Biochemist: How does a small helical binder grip a surface where exposed leucines and a tryptophan sit beside acidic side chains? That is the problem posed by this site on a hydrogenase maturation protease from Synergistales.

The target sequence is: MKVLVLGYGNPYRGDDGLGPLLAERVAQWLASLGEAAELWVGQQLLPELAEELVNHDVAIFCDASAVPLEDGFLLEELDISSDPEGLTLHSVSPQWLLGLAQSLAGRMPKACLLSVEGESFDFREGLTPRCEERAKAALQRFQIWWKNGNDSAVMI

The starting minibinder, of 67 residues, is: DLEDEIEEILHMIETMERLLKKLIKRQKKNGGNKINDDILEPLKKYAEEIIEFYEEAVEEKEEEEEQ

Computed backbone of the complex, before any changes:
Amino acid sequence: MKVLVLGYGNPYRGDDGLGPLLAERVAQWLASLGEAAELWVGQQLLPELAEELVNHDVAIFCDASAVPLEDGFLLEELDISSDPEGLTLHSVSPQWLLGLAQSLAGRMPKACLLSVEGESFDFREGLTPRCEERAKAALQRFQIWWKNGNDSAVMI
Amino acid sequence: DLEDEIEEILHMIETMERLLKKLIKRQKKNGGNKINDDILEPLKKYAEEIIEFYEEAVEEKEEEEEQ
């Protein structure tokens, strides 16, 4: 089973660094289980990542949310989106990217988006203490999701 | 830096060309089935944004040389 973990955001914009950091922690935790995951980190998703997606069985997207989330984080399983704004110079949606993978190769990975609510996006390095707590909770939610339901992406 | 912007634009163009060629190749392989508009419409807008980005970069370069 081939796993891709993708984290995106700007680490110089406070809690926007949640995406890359969370992706690294997800990949590290998967490695502790003997699951070798490929890690991709950048400031924003790119359309060419669809080519990487077609080569994996599972994709885990990690991002900061500028809008409130009920528990400070959200894990959601993704599917293809019919969003006409899914690609701009400054934004690529994971759902559009999955649709591109399907169009390129007739297949896409099983995918989830793990979002953490940011508190501050000011120009500075580092997460707020509250968002460190949210990232811990989000990782624990991902661990449960992985153990309970994500054992055969190839079969789906 | 303007040279860095131009290289970024070139990379976007090369990426778009590669992705479109793959989509066309798959379309031909599937008997000419139409590519989903939900994939094509955002690619069209992205291509337009790349052109605008290039034009802005060229204008900034010309302004710098006049100073």

Structural biologist: It has to cover the greasy groups while leaving the charges paired or in water. The binder's first helix lies by target Glu48, Glu51 and Leu104, and its second by Trp96 and the loop carrying Leu87 and Leu89. Every structure and binding outcome here is computed, not measured.

Biochemist: Binder Leu43, in the second helix, rests on target Leu87 and Trp96. What does Leu43Val do to affinity?

Structural biologist: It lowers the predicted affinity. Valine only grazes those residues, probably because it is a carbon short of reaching them properly.

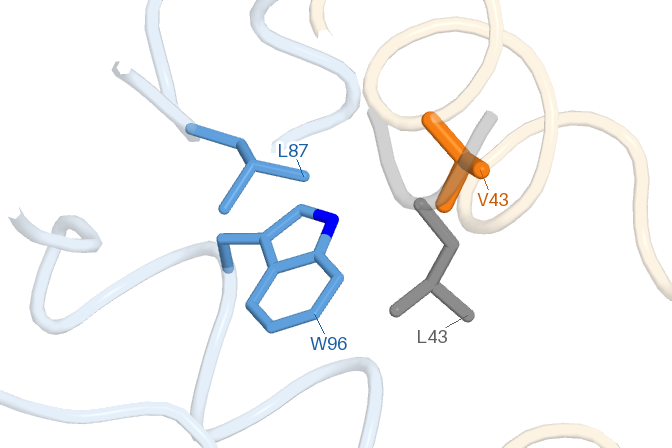
Leu43Val beside target Leu87 and Trp96, with the old side chain gray, the new one orange and target residues blue. Throughout, dashed lines are the polar contacts of just the one model drawn; only those that persist from model to model count as bonds in the text.

Biochemist: Binder Asp38 meets target Ser82 and makes a backbone hydrogen bond with Trp96, while binder Tyr46 covers Pro47, Leu87, Thr88 and Leu89. Do Asp38Asn and Tyr46Leu together damage binding?

Structural biologist: They do; predicted binding suffers. Asparagine makes only glancing contacts, and leucine keeps the loop but misses Pro47. Either loss could be responsible.

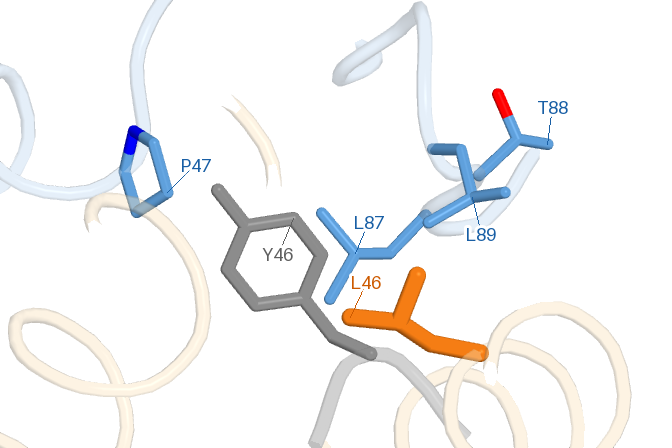
Tyr46Leu with target Pro47, Leu87, Thr88 and Leu89.

Biochemist: In the first helix, binder Arg18 forms a salt bridge with target Glu51. Can Arg18Ala be regarded as beneficial?

Structural biologist: No, it is predicted to be highly detrimental, and no reliable pose emerges. Alanine has neither the reach nor the charge to pair with glutamate, which suggests that this bridge helps anchor the helix.

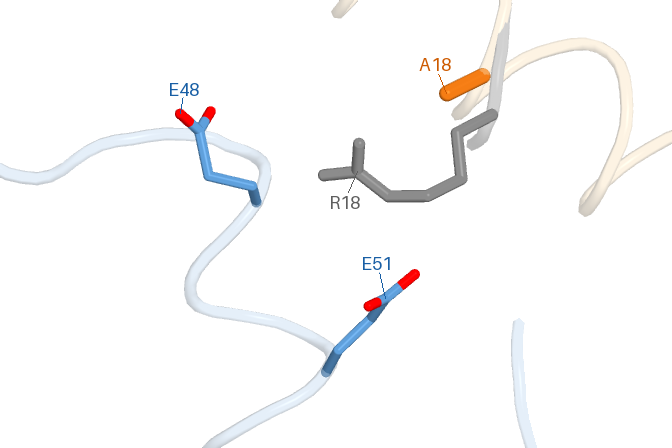
Arg18Ala near target Glu48 and Glu51.

Biochemist: Binder Ile39, in the second helix, sits against target Trp96, Gly99 and Leu100. What consequence does Ile39Val have?

Structural biologist: Modelled binding becomes weaker. Valine keeps all three neighbours and adds a backbone hydrogen bond with Trp96, so its contacts don't explain the drop. It may fill the space less completely.

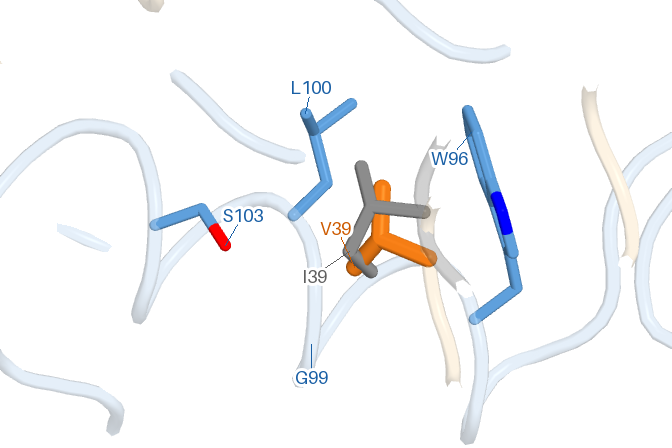
Ile39Val with target Trp96, Gly99, Leu100 and Ser103.

Biochemist: In the binder's first helix, Leu23 touches target Leu100, Ser103 and Leu104, and Arg26 lies on Leu104 and Ala105. Is the binder worse with Leu23Tyr and Arg26Ser?

Structural biologist: Yes, it is expected to bind worse, and its placement becomes uncertain. Tyrosine might crowd the patch, or serine might leave it uncovered; the pair cannot tell us which.

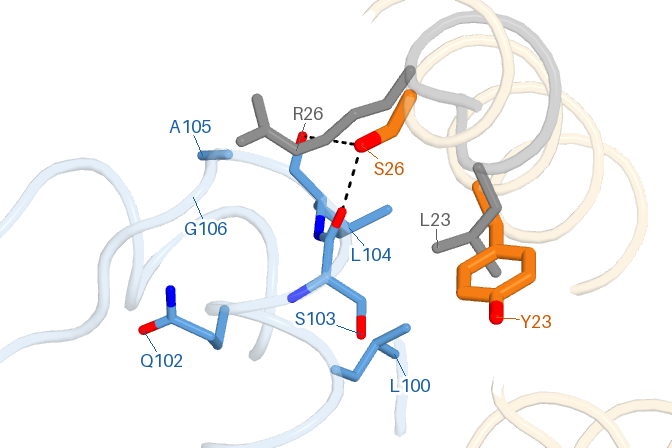
Leu23Tyr and Arg26Ser near target Leu100, Ser103, Leu104 and Ala105.

Biochemist: Binder Glu49, in the second helix, contacts target Thr88 and Leu89 and hydrogen-bonds to the Leu89 backbone. What does Glu49Lys do to affinity?

Structural biologist: Predicted affinity falls, with no trustworthy pose to inspect. Lysine donates hydrogen bonds where glutamate accepts them, so it may suit this stretch of backbone poorly.

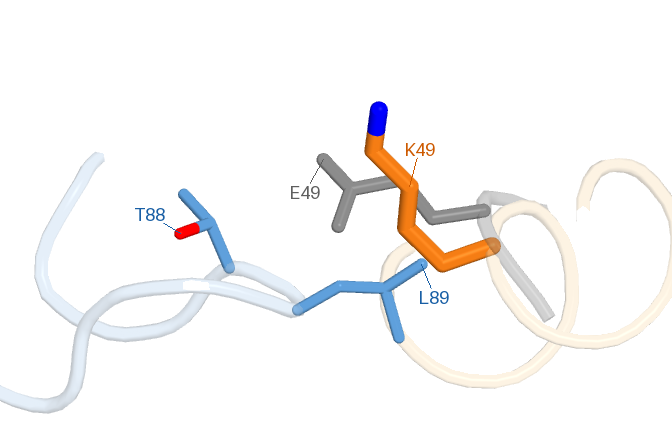
Glu49Lys laid onto the earlier pose, beside target Thr88 and Leu89.

Biochemist: A turn away, binder Lys45 forms a salt bridge with target Glu85. Assess whether Lys45Phe damages binding.

Structural biologist: It does, severely, in the prediction, which cannot settle on a pose. The likely trouble is a bulky, uncharged ring facing a loop that offers a carboxylate and backbone oxygens.

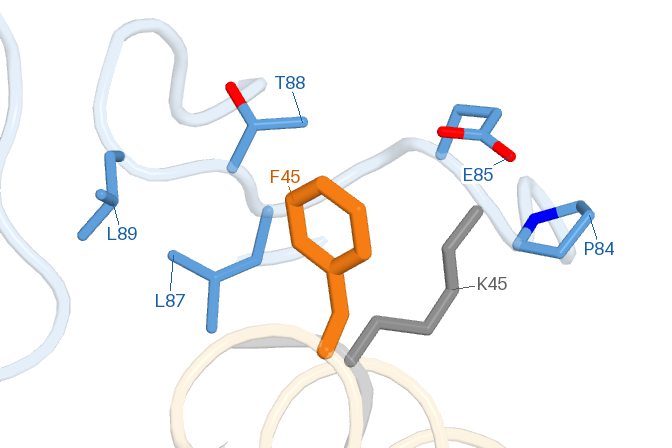
Lys45Phe laid onto the earlier pose, near target Pro84, Glu85 and Leu87.

Biochemist: Back to binder Ile39, on target Trp96, Gly99 and Leu100, and Glu49, on Thr88 and Leu89. Is Ile39Gln with Glu49His beneficial?

Structural biologist: No, the pair is predicted to be detrimental. Histidine hydrogen-bonds to the loop backbone, but glutamine trades the hydrophobic packing for a backbone hydrogen bond with Ser103. The binder shifts, and its Arg18 switches from target Glu51 to Glu48. The new polar contacts apparently don't repay the losses.

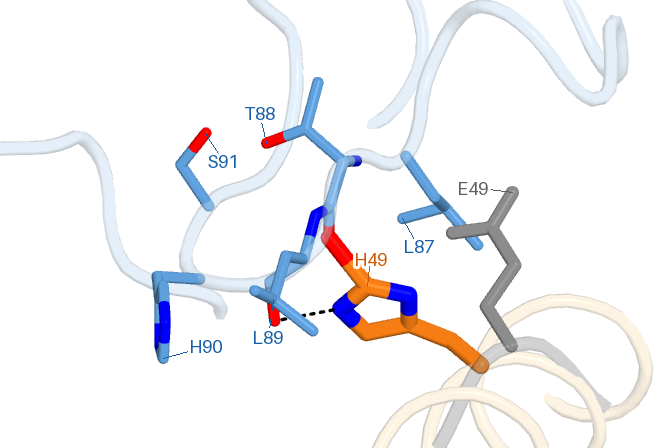
Glu49His by target Leu87, Thr88 and Leu89, with the old binder laid onto the new pose.

Biochemist: What follows from Asp38Val with Leu43Met? The aspartate touches target Ser82 and Trp96, and the leucine Leu87 and Trp96.

Structural biologist: Computed binding weakens. Valine settles against Ile80, Ser81 and Ser82, while methionine just brushes Leu87. Both lose their hold on Trp96, a plausible cost, though neither can be singled out.

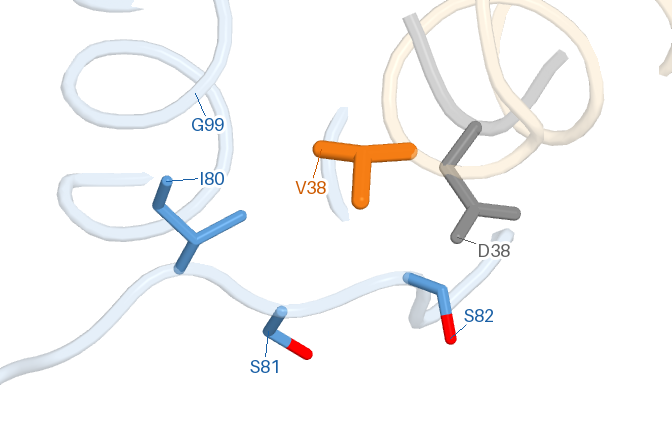
Asp38Val with target Ile80, Ser81, Ser82 and Gly99.

Biochemist: Binder Arg26 lies across target Leu104 and Ala105. Is the Arg26Lys variant worse than the current lead, still the starting design?

Structural biologist: Yes, it is predicted to bind worse, and its pose is doubtful. The charge is preserved, so arginine's length or flat guanidinium group may be what matters.

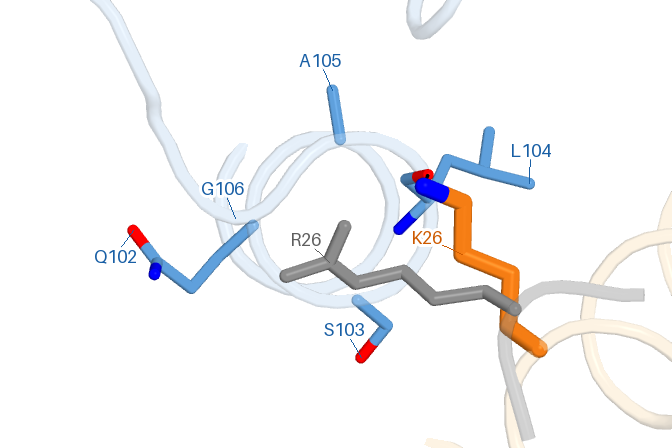
Arg26Lys near target Ser103, Leu104, Ala105 and Gly106.

Biochemist: Binder Phe53, further along the second helix, leans on target Leu89. What does Phe53Leu do to affinity?

Structural biologist: It raises the predicted affinity, and this variant becomes the current lead. Leucine still meets Leu89, although binder Met12 loses that contact and Glu49 loses its hydrogen bond. A smaller side chain may sit more comfortably, but the contacts don't account for the gain.

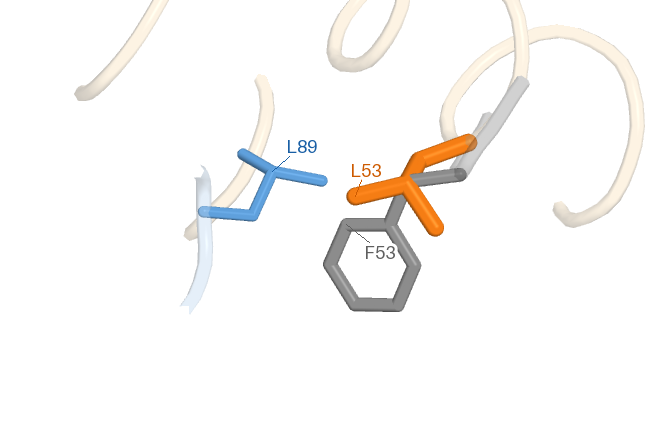
Phe53Leu beside target Leu89.

Biochemist: Binder Pro42, within the second helix, touches target Pro84 and Trp96. Does Pro42Tyr harm binding?

Structural biologist: It does; predicted binding suffers badly, and no dependable pose remains. There is probably too little room for a large ring between the helix and the target's loop.

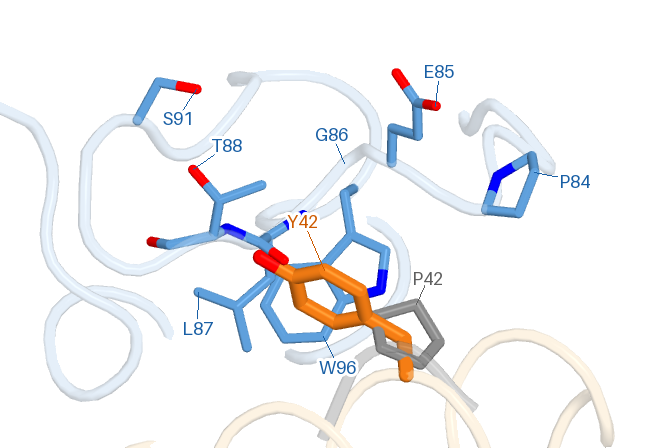
Pro42Tyr laid onto the earlier pose, near target Pro84, Leu87 and Trp96.

Biochemist: Binder Ile51, also in the second helix, has no lasting contact with the target. Can Ile51Lys be called beneficial?

Structural biologist: No, it is predicted to be inconsequential, and it is not kept. Lysine doesn't engage the target either, presumably because this position lies outside the interface.

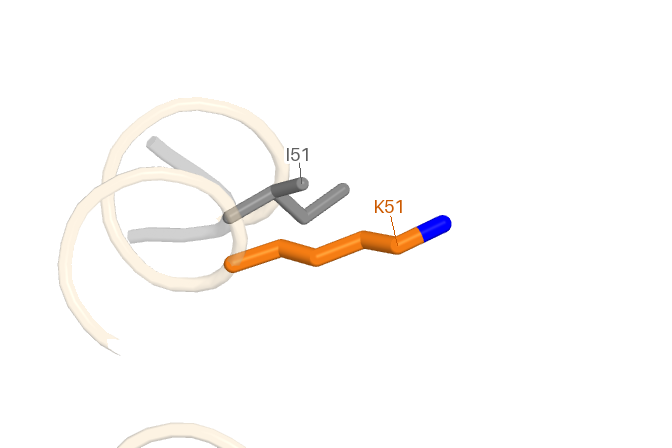
Ile51Lys, with no target residue near enough to draw.

Biochemist: Binder Arg18 pairs with target Glu51, and Arg26 covers Leu104 and Ala105. What consequence do Arg18Thr and Arg26Tyr have?

Structural biologist: Predicted binding becomes much weaker. Tyrosine spreads across Ser103 to Gly106 and hydrogen-bonds to the Gly106 backbone, but threonine holds nothing steadily. Given the alanine result at 18, I suspect the missing salt bridge, though tyrosine may contribute.

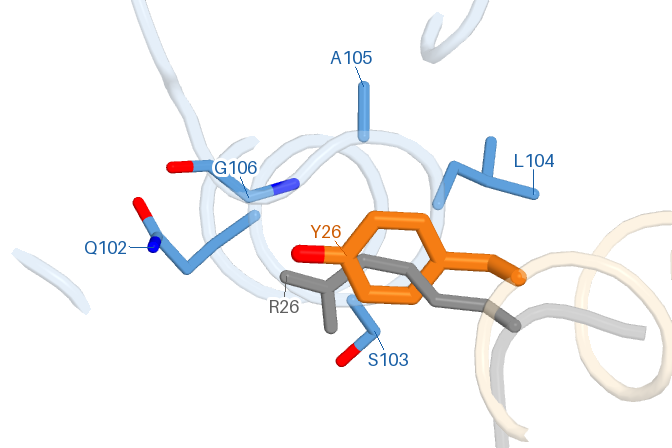
Arg26Tyr with target Ser103, Leu104, Ala105 and Gly106.

Biochemist: Binder Pro42 meets target Pro84 and Trp96, and Leu43 meets Leu87 and Trp96. Does Pro42Gln with Leu43Trp make a worse binder than the current lead?

Structural biologist: Yes, far worse in the prediction. Glutamine hydrogen-bonds to Trp96 and the Asp83 and Leu87 backbone, and tryptophan keeps leucine's partners. Those contacts hardly explain the result, though two larger neighbours may overfill the space.

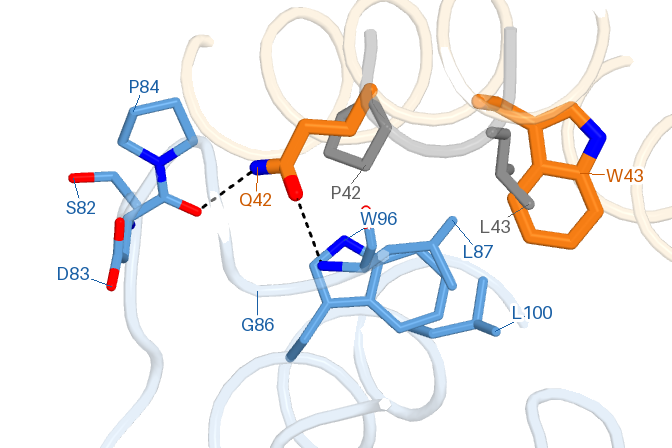
Pro42Gln and Leu43Trp among target Asp83, Pro84, Leu87 and Trp96.

Biochemist: In the current lead, neither binder Met16, in the first helix, nor Lys45 touches the target steadily. What do Met16Ala and Lys45Arg do to affinity?

Structural biologist: They raise it in the model, and both join the current lead. Alanine makes no steady contact, while arginine bridges to Glu85 and hydrogen-bonds to the Pro84 backbone. Guanidinium can serve several oxygens at once, a plausible advantage, but alanine could also help through the binder's own packing.

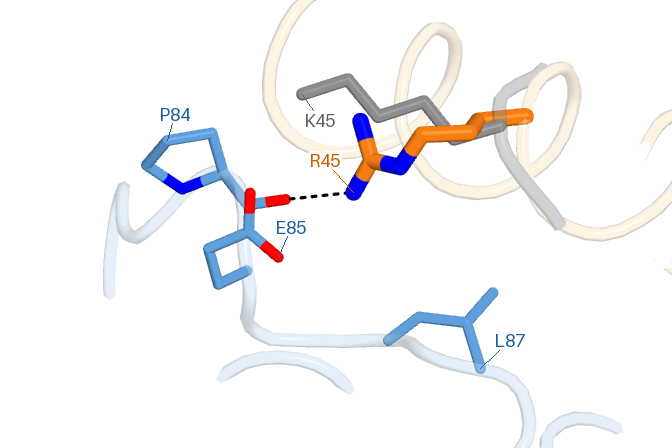
Lys45Arg with target Pro84, Glu85 and Leu87.

Biochemist: Binder Glu14, in the first helix, has no regular partner on the target, and Pro42 still touches Pro84 and Trp96. Assess whether Glu14Lys with Pro42Gly damages binding.

Structural biologist: It doesn't; predicted binding improves, and both are kept. Lysine has no steady contact and glycine only skims Leu87 and Trp96, but binder Ile35 now reaches target Ile80, and Asn36 hydrogen-bonds to Ser103. Removing proline may let the helix reseat, while lysine may complement the acidic surface from a distance. The credit cannot be divided.

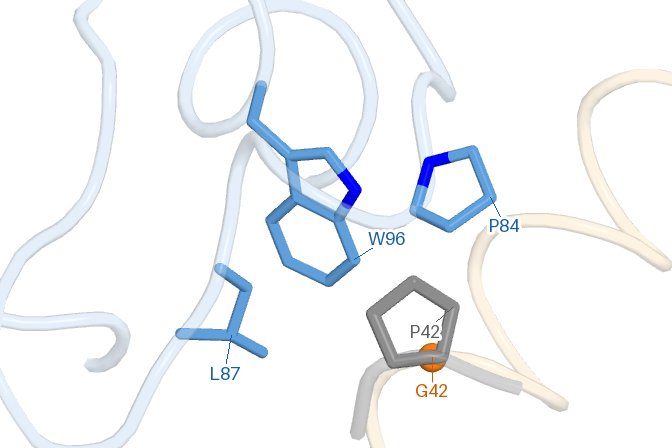
Pro42Gly near target Pro84, Leu87 and Trp96.

Biochemist: Which design comes out best overall?

Structural biologist: That last variant, carrying Glu14Lys, Met16Ala, Pro42Gly, Lys45Arg and Phe53Leu. It is predicted to bind far better than the start, with a confidently modelled interface.

Its sequence is: DLEDEIEEILHMIKTAERLLKKLIKRQKKNGGNKINDDILEGLKRYAEEIIELYEEAVEEKEEEEEQ

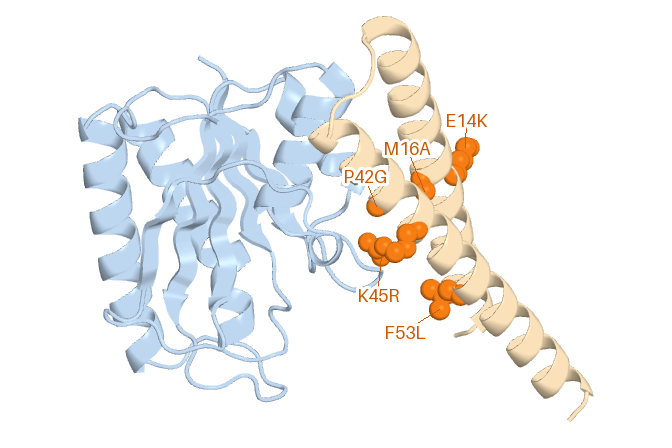
The final complex, with the target pale blue, the binder pale orange and side chains that differ from the start as orange spheres.

Biochemist: So what does this target want from a binder?

Structural biologist: The predictions favor hydrophobic packing bordered by long, positive side chains. On the binder's first helix, Arg18 and Lys22 pair with target Glu51, while Leu19, Leu23 and Arg26 cover the patch around Leu104. Lys22 and Leu19 are never varied, so their roles rest on the structure alone.

On the second helix, they favor isoleucine at 39 against target Trp96 and Leu100, with Tyr46 and Glu49 along the Leu87 to Leu89 loop. Leucine beats phenylalanine at 53 and beats valine at 43, although neither position holds a steady contact in the final model. Arginine at 45, hydrogen-bonding to the loop backbone, and glycine at 42 also appear suitable, each having arrived with a second change.

The predictions argue against removing Arg18, putting an aromatic ring at 42 or 45, reversing the charge at 49, or assuming that conservative swaps at 26, 39 and 43 are free. Extra hydrogen bonds alone are no guarantee, since several variants gain them and are still expected to bind worse.